Substitutions in a minibinder against calpastatin

The starting design is a 71-residue, three-helix minibinder that meets its target, calpastatin from Betaproteobacteria (possibly one domain of it), with all three helices and a C-terminal loop. All structures and outcomes here are computed from predicted complexes, not measured.

Target: MIIPNQPQNEGSLQRFVDAQNEYYGQVLKELSQGKKTSHWIWFIFPQIRGLGFSEFSQYFGIDGSIEAKSYWKNPLLKKRYEECLQLILDANDSSLNILGRTDAQKLQSSITLFLSIAPNSELLHFALEQLFAGEVDKKSVQILANLNQQPD

Starting design: MRLPPVPAEVLRRILREDMRMPQEETRRLYREYAARFEAGEDVPEAAAVLRALQVMGYSEGGDLDAYYRNR

Predicted structure:
Amino acid sequence: MIIPNQPQNEGSLQRFVDAQNEYYGQVLKELSQGKKTSHWIWFIFPQIRGLGFSEFSQYFGIDGSIEAKSYWKNPLLKKRYEECLQLILDANDSSLNILGRTDAQKLQSSITLFLSIAPNSELLHFALEQLFAGEVDKKSVQILANLNQQPD
Amino acid sequence: MRLPPVPAEVLRRILREDMRMPQEETRRLYREYAARFEAGEDVPEAAAVLRALQVMGYSEGGDLDAYYRNR
Repeated sequence: MIIPNQPQNEGSLQRFVDAQNEYYGQVLKELSQGKKTSHWIWFIFPQIRGLGFSEFSQYFGIDGSIEAKSYWKNPLLKKRYEECLQLILDANDSSLNILGRTDAQKLQSSITLFLSIAPNSELLHFALEQLFAGEVDKKSVQILANLNQQPD
Repeated sequence: MRLPPVPAEVLRRILREDMRMPQEETRRLYREYAARFEAGEDVPEAAAVLRALQVMGYSEGGDLDAYYRNR
């Protein structure tokens, strides 16, 4: 009576946990040295789905406010997000120099996403102010607004 | 250059094996194989290599996601 090898579906967040279990040590090493040199932006600083067209942008894209809330309520995922963000702030350097232009924009989009469901986070507000002059990612705001207008 | 969609098992393999590659090496390999592919070389792995590098977000002129966000 075993359903043979059906794809897991217990937690949509498992894709993040799996990728982080493989790479989190490398992520911390790079951020502690002040420079991202390998490929991990999508599963450390997730963004709302719809911003990019790469396979990883879609695979790791957050599917709306419900999934963003679930991510932020997960103790491990939230702790790791805040730890990595704090390491970026501690480097006392621009996000452009640490991450490169494209990945800095992805970080801005990610902070924008999580501020939309955790508006009282002092760390997210501080990071947005320090790294992006307080400017949210307008396209992320637009996508989120459109999703909130769809009654289900 | 329109490449086919990536099967899920290929994504999992890239996640397990290639994500530690330095970004500078990924960019160099992409340029090398893209040039050989455009020159018409019959390299059996060229399309697969280009696809793997493209999944990691590299293409001529930068990250594919940046292209959409900067429009």

Helix 1 lies against target Glu22, Tyr23 and Phe56, helix 2 meets target Thr37 to His39, and helix 3 reaches target Glu55 and Phe56. The C-terminal loop runs past target Phe53 and Lys106. Each mutant is made from and compared with the incumbent, the best design so far, and substitutions always refer to the binder.

1. Problem: What verdict would you give Arg20Gln for binding the target? Solution: Unfavourable; predicted binding drops sharply. In helix 1, Arg20 forms a salt bridge with target Glu22, hydrogen-bonds to its backbone and rests against target Tyr23. The mutant cannot be placed reliably, plausibly because the shorter, neutral glutamine gives up the charge pair.

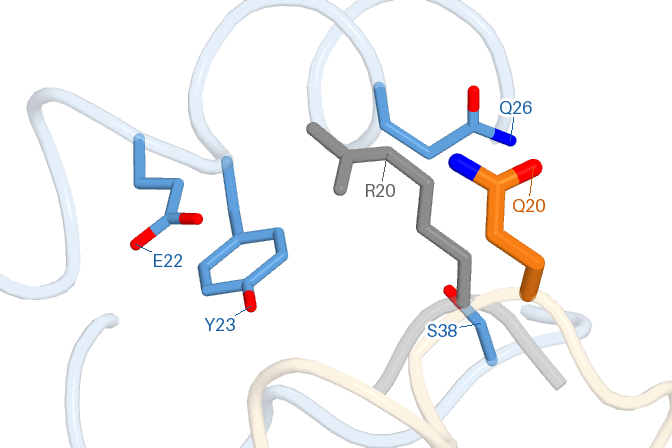
Arg20Gln, with the old side chain gray, the new one orange, and target Glu22, Tyr23, Gln26 and Ser38 blue. The close-ups each come from a single predicted structure, whose polar contacts are dashed; the text follows the consensus of the predictions, so the two can differ.

2. Problem: How does Asp65Asn affect recognition of the target? Solution: Predicted recognition suffers. The binder's loop residue Asp65 hydrogen-bonds to target Trp42, Ser54 and the backbone of Phe53 and Ser54, and pairs with target Lys106. Asparagine is similar in shape yet leaves the pose uncertain, suggesting that the negative charge matters.

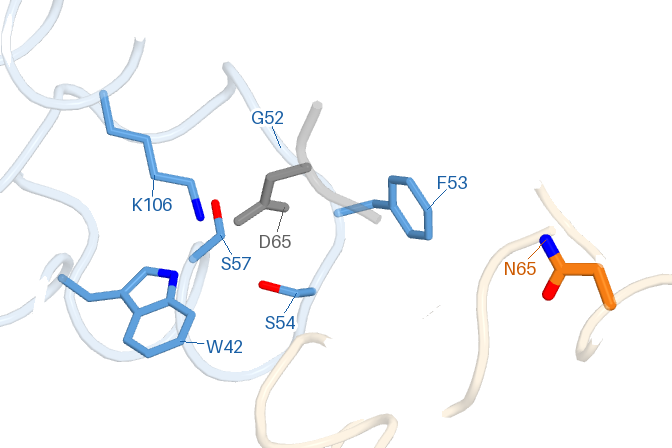
Asp65Asn, laid onto the earlier pose, with target Trp42, Phe53, Ser54 and Lys106.

3. Problem: Is binding worse or better with Arg20Asn? Solution: Far worse, the prediction says. Like glutamine, asparagine yields no dependable pose. Both results suggest that this position needs arginine's charge or reach to engage target Glu22.

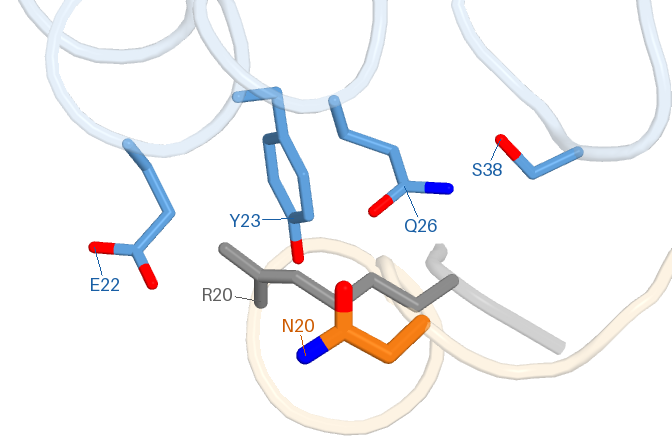
Arg20Asn, laid onto the earlier pose, with target Glu22 and Tyr23.

4. Problem: What verdict would you give Leu15Phe? Solution: Unfavourable; modelled binding goes down. Leu15 in helix 1 nestles against target Phe56 and Phe60, while its backbone hydrogen-bonds to target Tyr23. A rigid ring may fit poorly among these aromatics, though the mutant's placement is too uncertain to show it.

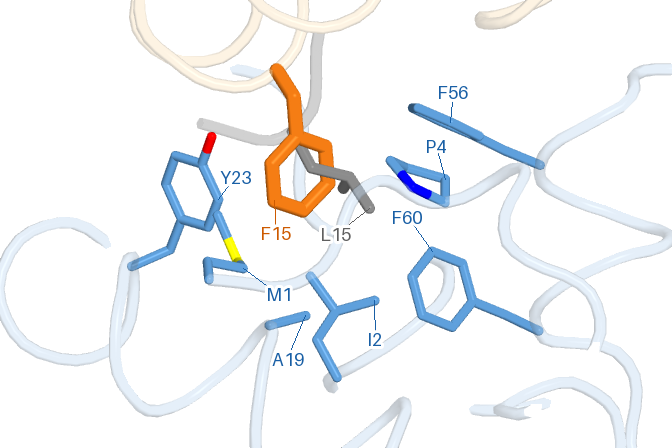
Leu15Phe with target Tyr23, Phe56 and Phe60.

5. Problem: What does Ala66Glu do to recognition? Solution: Predicted recognition looks essentially the same. The binder's loop alanine touches target Thr102, whereas glutamate only grazes target Gly52. Binder Tyr67 gains contact with target Asp137 as binder Asp65 loses its hydrogen bond to target Trp42, perhaps an even trade. The substitution is not kept.

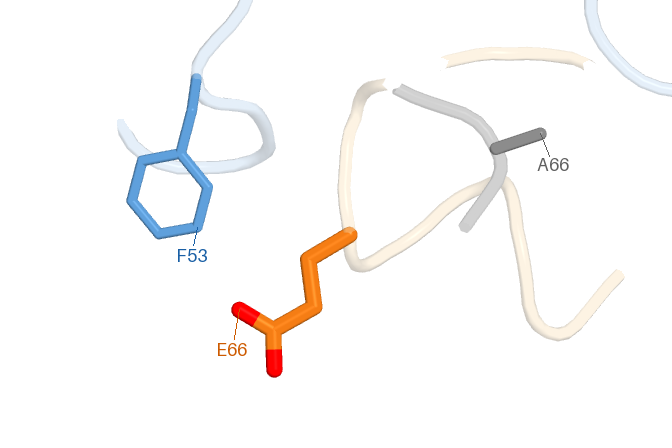
Ala66Glu with target Phe53, the old binder laid onto the new pose.

6. Problem: Is binding worse or better with Arg16Met? Solution: Predicted binding is much worse. Arg16 in helix 1 hydrogen-bonds to target Tyr23 through its backbone, which methionine could also do, so that contact does not explain why the pose becomes unreliable. Losing positive charge near target Glu22 may contribute.

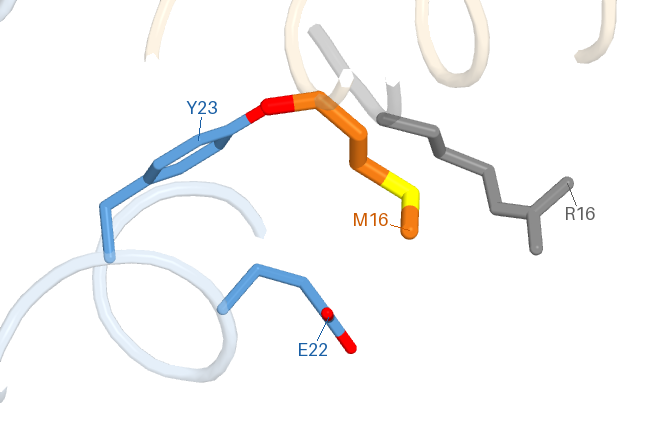
Arg16Met with target Glu22 and Tyr23.

7. Problem: How would you judge Leu15Lys? Solution: Unfavourable; computed binding falls. No trustworthy pose emerges, and burying a charge against target Phe56 and Phe60 would probably be costly. Taken with phenylalanine, this suggests a need for both leucine's shape and its nonpolar character.

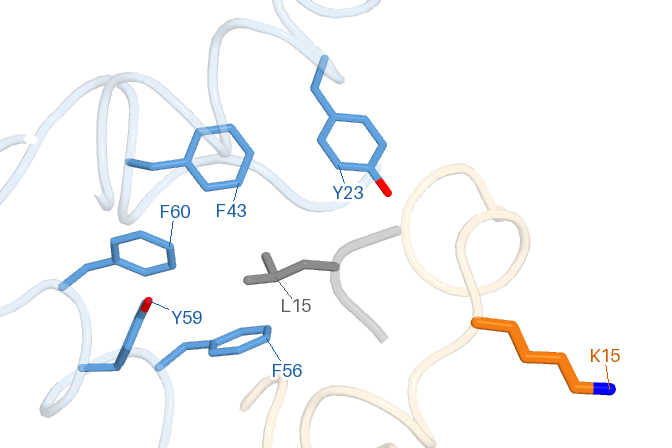
Leu15Lys, laid onto the earlier pose, with target Tyr23, Phe56 and Phe60.

8. Problem: How does Leu64Ala affect recognition? Solution: Predicted recognition improves greatly, and this mutant becomes the incumbent. The binder's loop leucine leans on target Phe53; alanine merely brushes target Thr102, and the binder shifts. Binder Arg16 gains a salt bridge to target Glu22, binder Met19 meets target Phe43, and binder Arg20 hydrogen-bonds to target Gln26. Meanwhile binder Val6 leaves target Glu55, and binder Leu11 and Ile14 leave target Phe56. The smaller side chain may let the whole binder seat better.

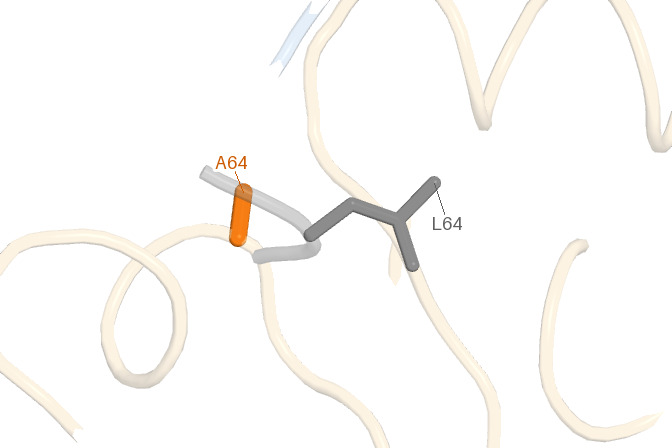
Leu64Ala, the old binder laid onto the new pose, with no target residue close enough to draw.

9. Problem: Is binding worse or better with Val55Leu? Solution: Worse, as modelled. Val55 in helix 3 sits against target Glu55 and Phe56 and shares a backbone hydrogen bond with the latter. Leucine keeps these contacts and adds target Pro4, but binder Tyr68 loses target Leu51. Extra bulk may disturb the fit elsewhere; the local contacts do not explain the decline.

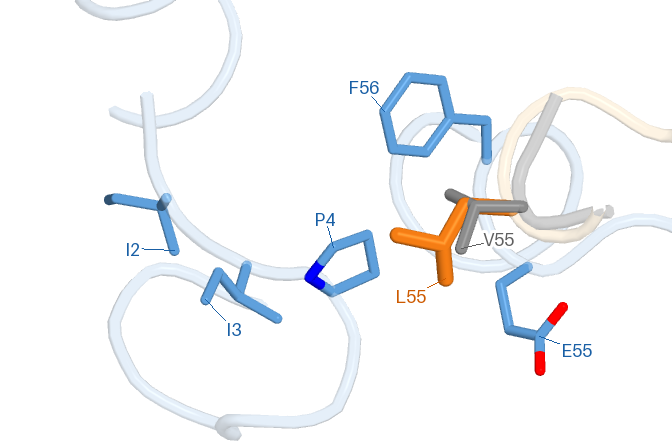
Val55Leu with target Pro4, Glu55 and Phe56.

10. Problem: What verdict would you give Val55Gly? Solution: Unfavourable; predicted binding falls steeply. Glycine removes the side chain that meets target Glu55 and Phe56 and may loosen helix 3, and the pose is left in doubt. With leucine also worse, valine's size seems to suit this spot.

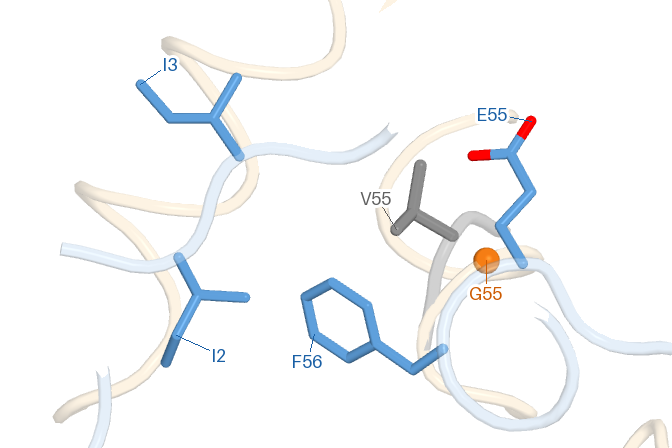
Val55Gly with target Ile2, Glu55 and Phe56.

11. Problem: What happens to recognition with Tyr67Val? Solution: Predicted recognition suffers badly. In the incumbent's loop, Tyr67 lies against target Phe53, while valine makes no lasting contact. The binder regains its original Val6, Leu11 and Ile14 contacts but loses the Arg16 salt bridge, the Met19 contact with target Phe43 and the Val55 backbone bond. The aromatic ring may therefore help hold the shifted pose.

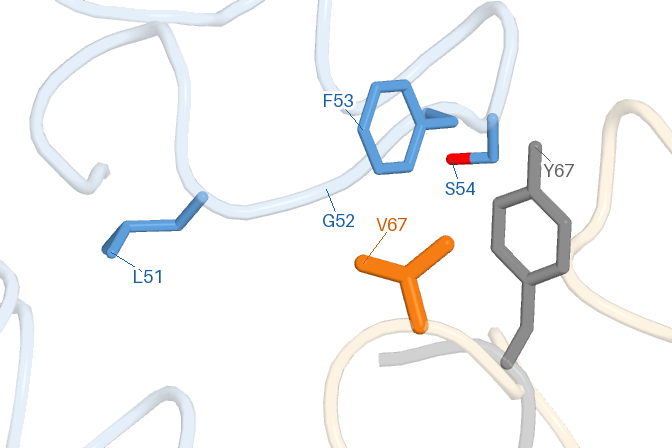
Tyr67Val with target Leu51 and Phe53.

12. Problem: Is binding worse or better with Arg51Asn? Solution: Far worse in the prediction. Arg51 in helix 3 forms a salt bridge with target Glu55, whereas the short, neutral asparagine finds no stable partner. Binder Gln23 gains contact with target Thr37, but the binder loses the same Arg16, Met19 and Val55 contacts as with Tyr67Val. This charge pair seems to steady the wider interface.

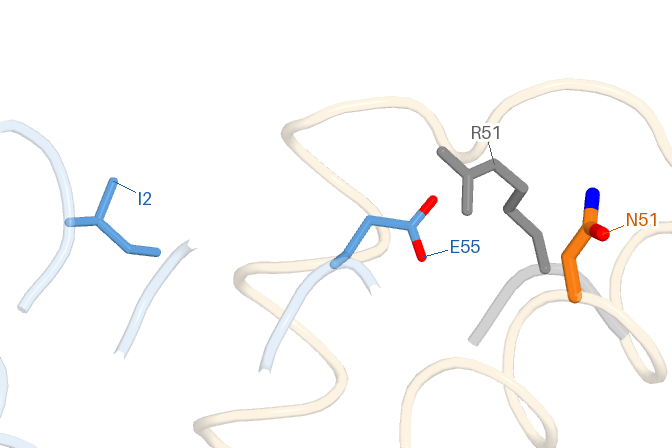
Arg51Asn with target Ile2 and Glu55.

13. Problem: How would you judge Asp18Leu? Solution: Favourable; predicted binding goes up, and the substitution joins Leu64Ala in the incumbent. Either side chain at this helix 1 position only skims target His39. Binder Gln23 and Ala64 gain contacts with target Thr37 and Ser54, respectively, while binder Met56, Tyr58 and Tyr68 lose target Trp42, His39 and Thr102. These exchanges offer no clear explanation, though removing a charge at the interface edge may help.

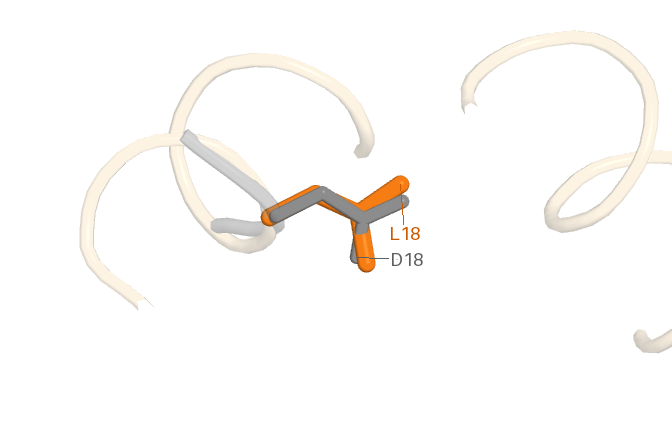
Asp18Leu, with no target residue near enough to draw.

14. Problem: How does Arg12Trp affect recognition? Solution: Modelled recognition is about the same, so the incumbent stays. Arg12 in helix 1 scarcely reaches the target's N-terminus, while tryptophan settles against target Ile3, Pro4 and Phe56. Binder Met19 trades target Phe43 for His39, binder Met56 regains target Trp42, and binder Arg20 loses its packing against target Gln26. The gains and losses may cancel.

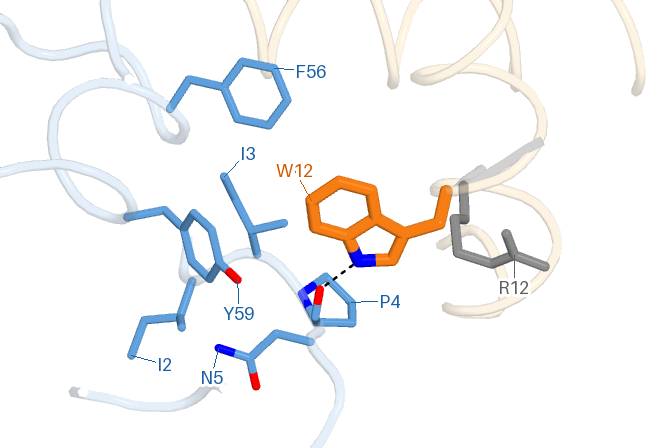
Arg12Trp with target Ile3, Pro4 and Phe56.

15. Problem: Is binding worse or better with Arg36Ala? Solution: Neither; predicted binding is essentially unchanged, and the substitution is not kept. This helix 2 position has no persistent target contact with either side chain, which probably explains the tolerance. Elsewhere, binder Arg16 adds packing against target Glu22.

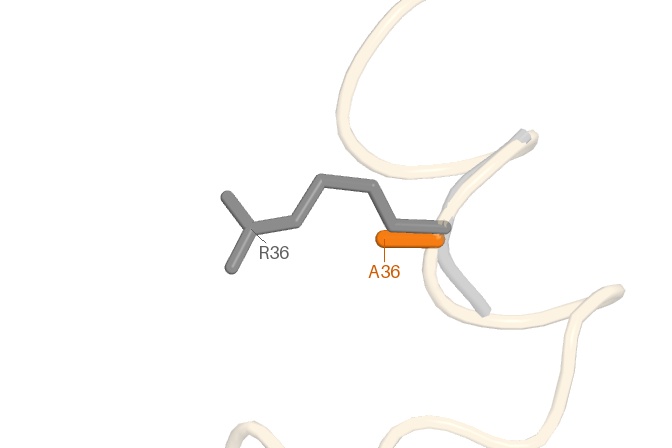
Arg36Ala, with no target residue within drawing range.

16. Problem: What verdict would you give Asp63His? Solution: Neutral; predicted binding is flat, and the incumbent stands. The binder's loop aspartate now only grazes target Thr102, and histidine only grazes target Lys106, so neither appears to contribute much.

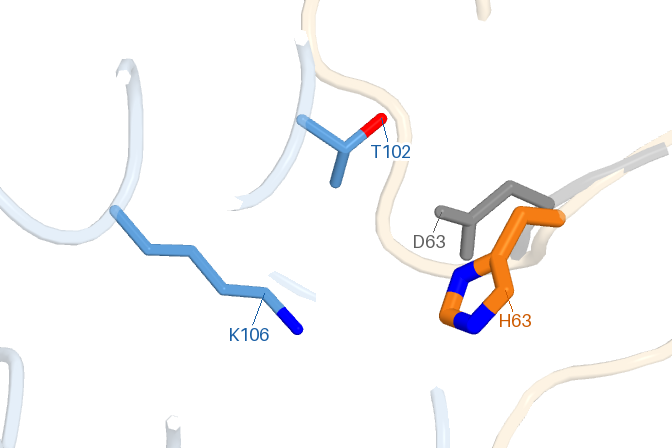
Asp63His with target Thr102 and Lys106.

The best design overall is Asp18Leu/Leu64Ala, which has a confidently modelled interface and is predicted to bind far better than the start.

Final design: MRLPPVPAEVLRRILRELMRMPQEETRRLYREYAARFEAGEDVPEAAAVLRALQVMGYSEGGDADAYYRNR

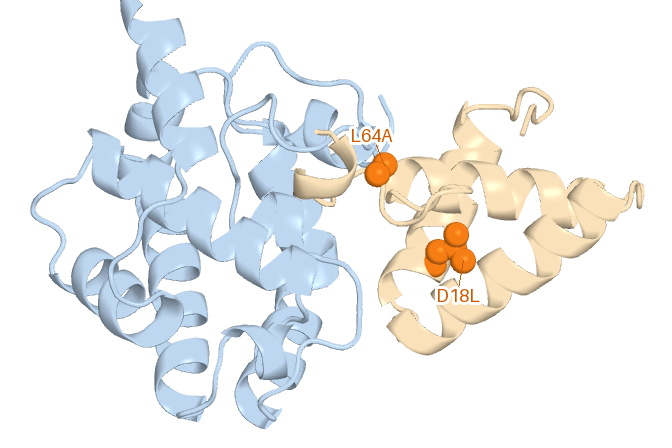
The final complex, with the target pale blue, the binder pale orange and the Asp18Leu/Leu64Ala side chains as orange spheres.

For this target, the predictions favour a binder with arginines at 16 and 20 facing target Glu22, another at 51 facing target Glu55, and aspartate at 65 among target Trp42, Ser54 and Lys106. Around target Phe56 they favour moderately sized aliphatic side chains, the binder's Leu15 and Val55. They also favour tyrosine over valine at binder position 67, where in the final complex it touches target Leu51 and Gln105 and hydrogen-bonds to target Ser109. Binder Met19, Gln23, Thr26 and Met56 surround target His39, although no mutant tests them.

In the binder, the predictions prefer a small alanine at 64 and leucine at 18, and are indifferent to the substitutions tried at 12, 36, 63 and 66. They argue against neutralising the charges at 16, 20, 51 and 65, putting a ring or a charge at 15, enlarging or removing the side chain at 55, and assuming that added contact alone improves a design.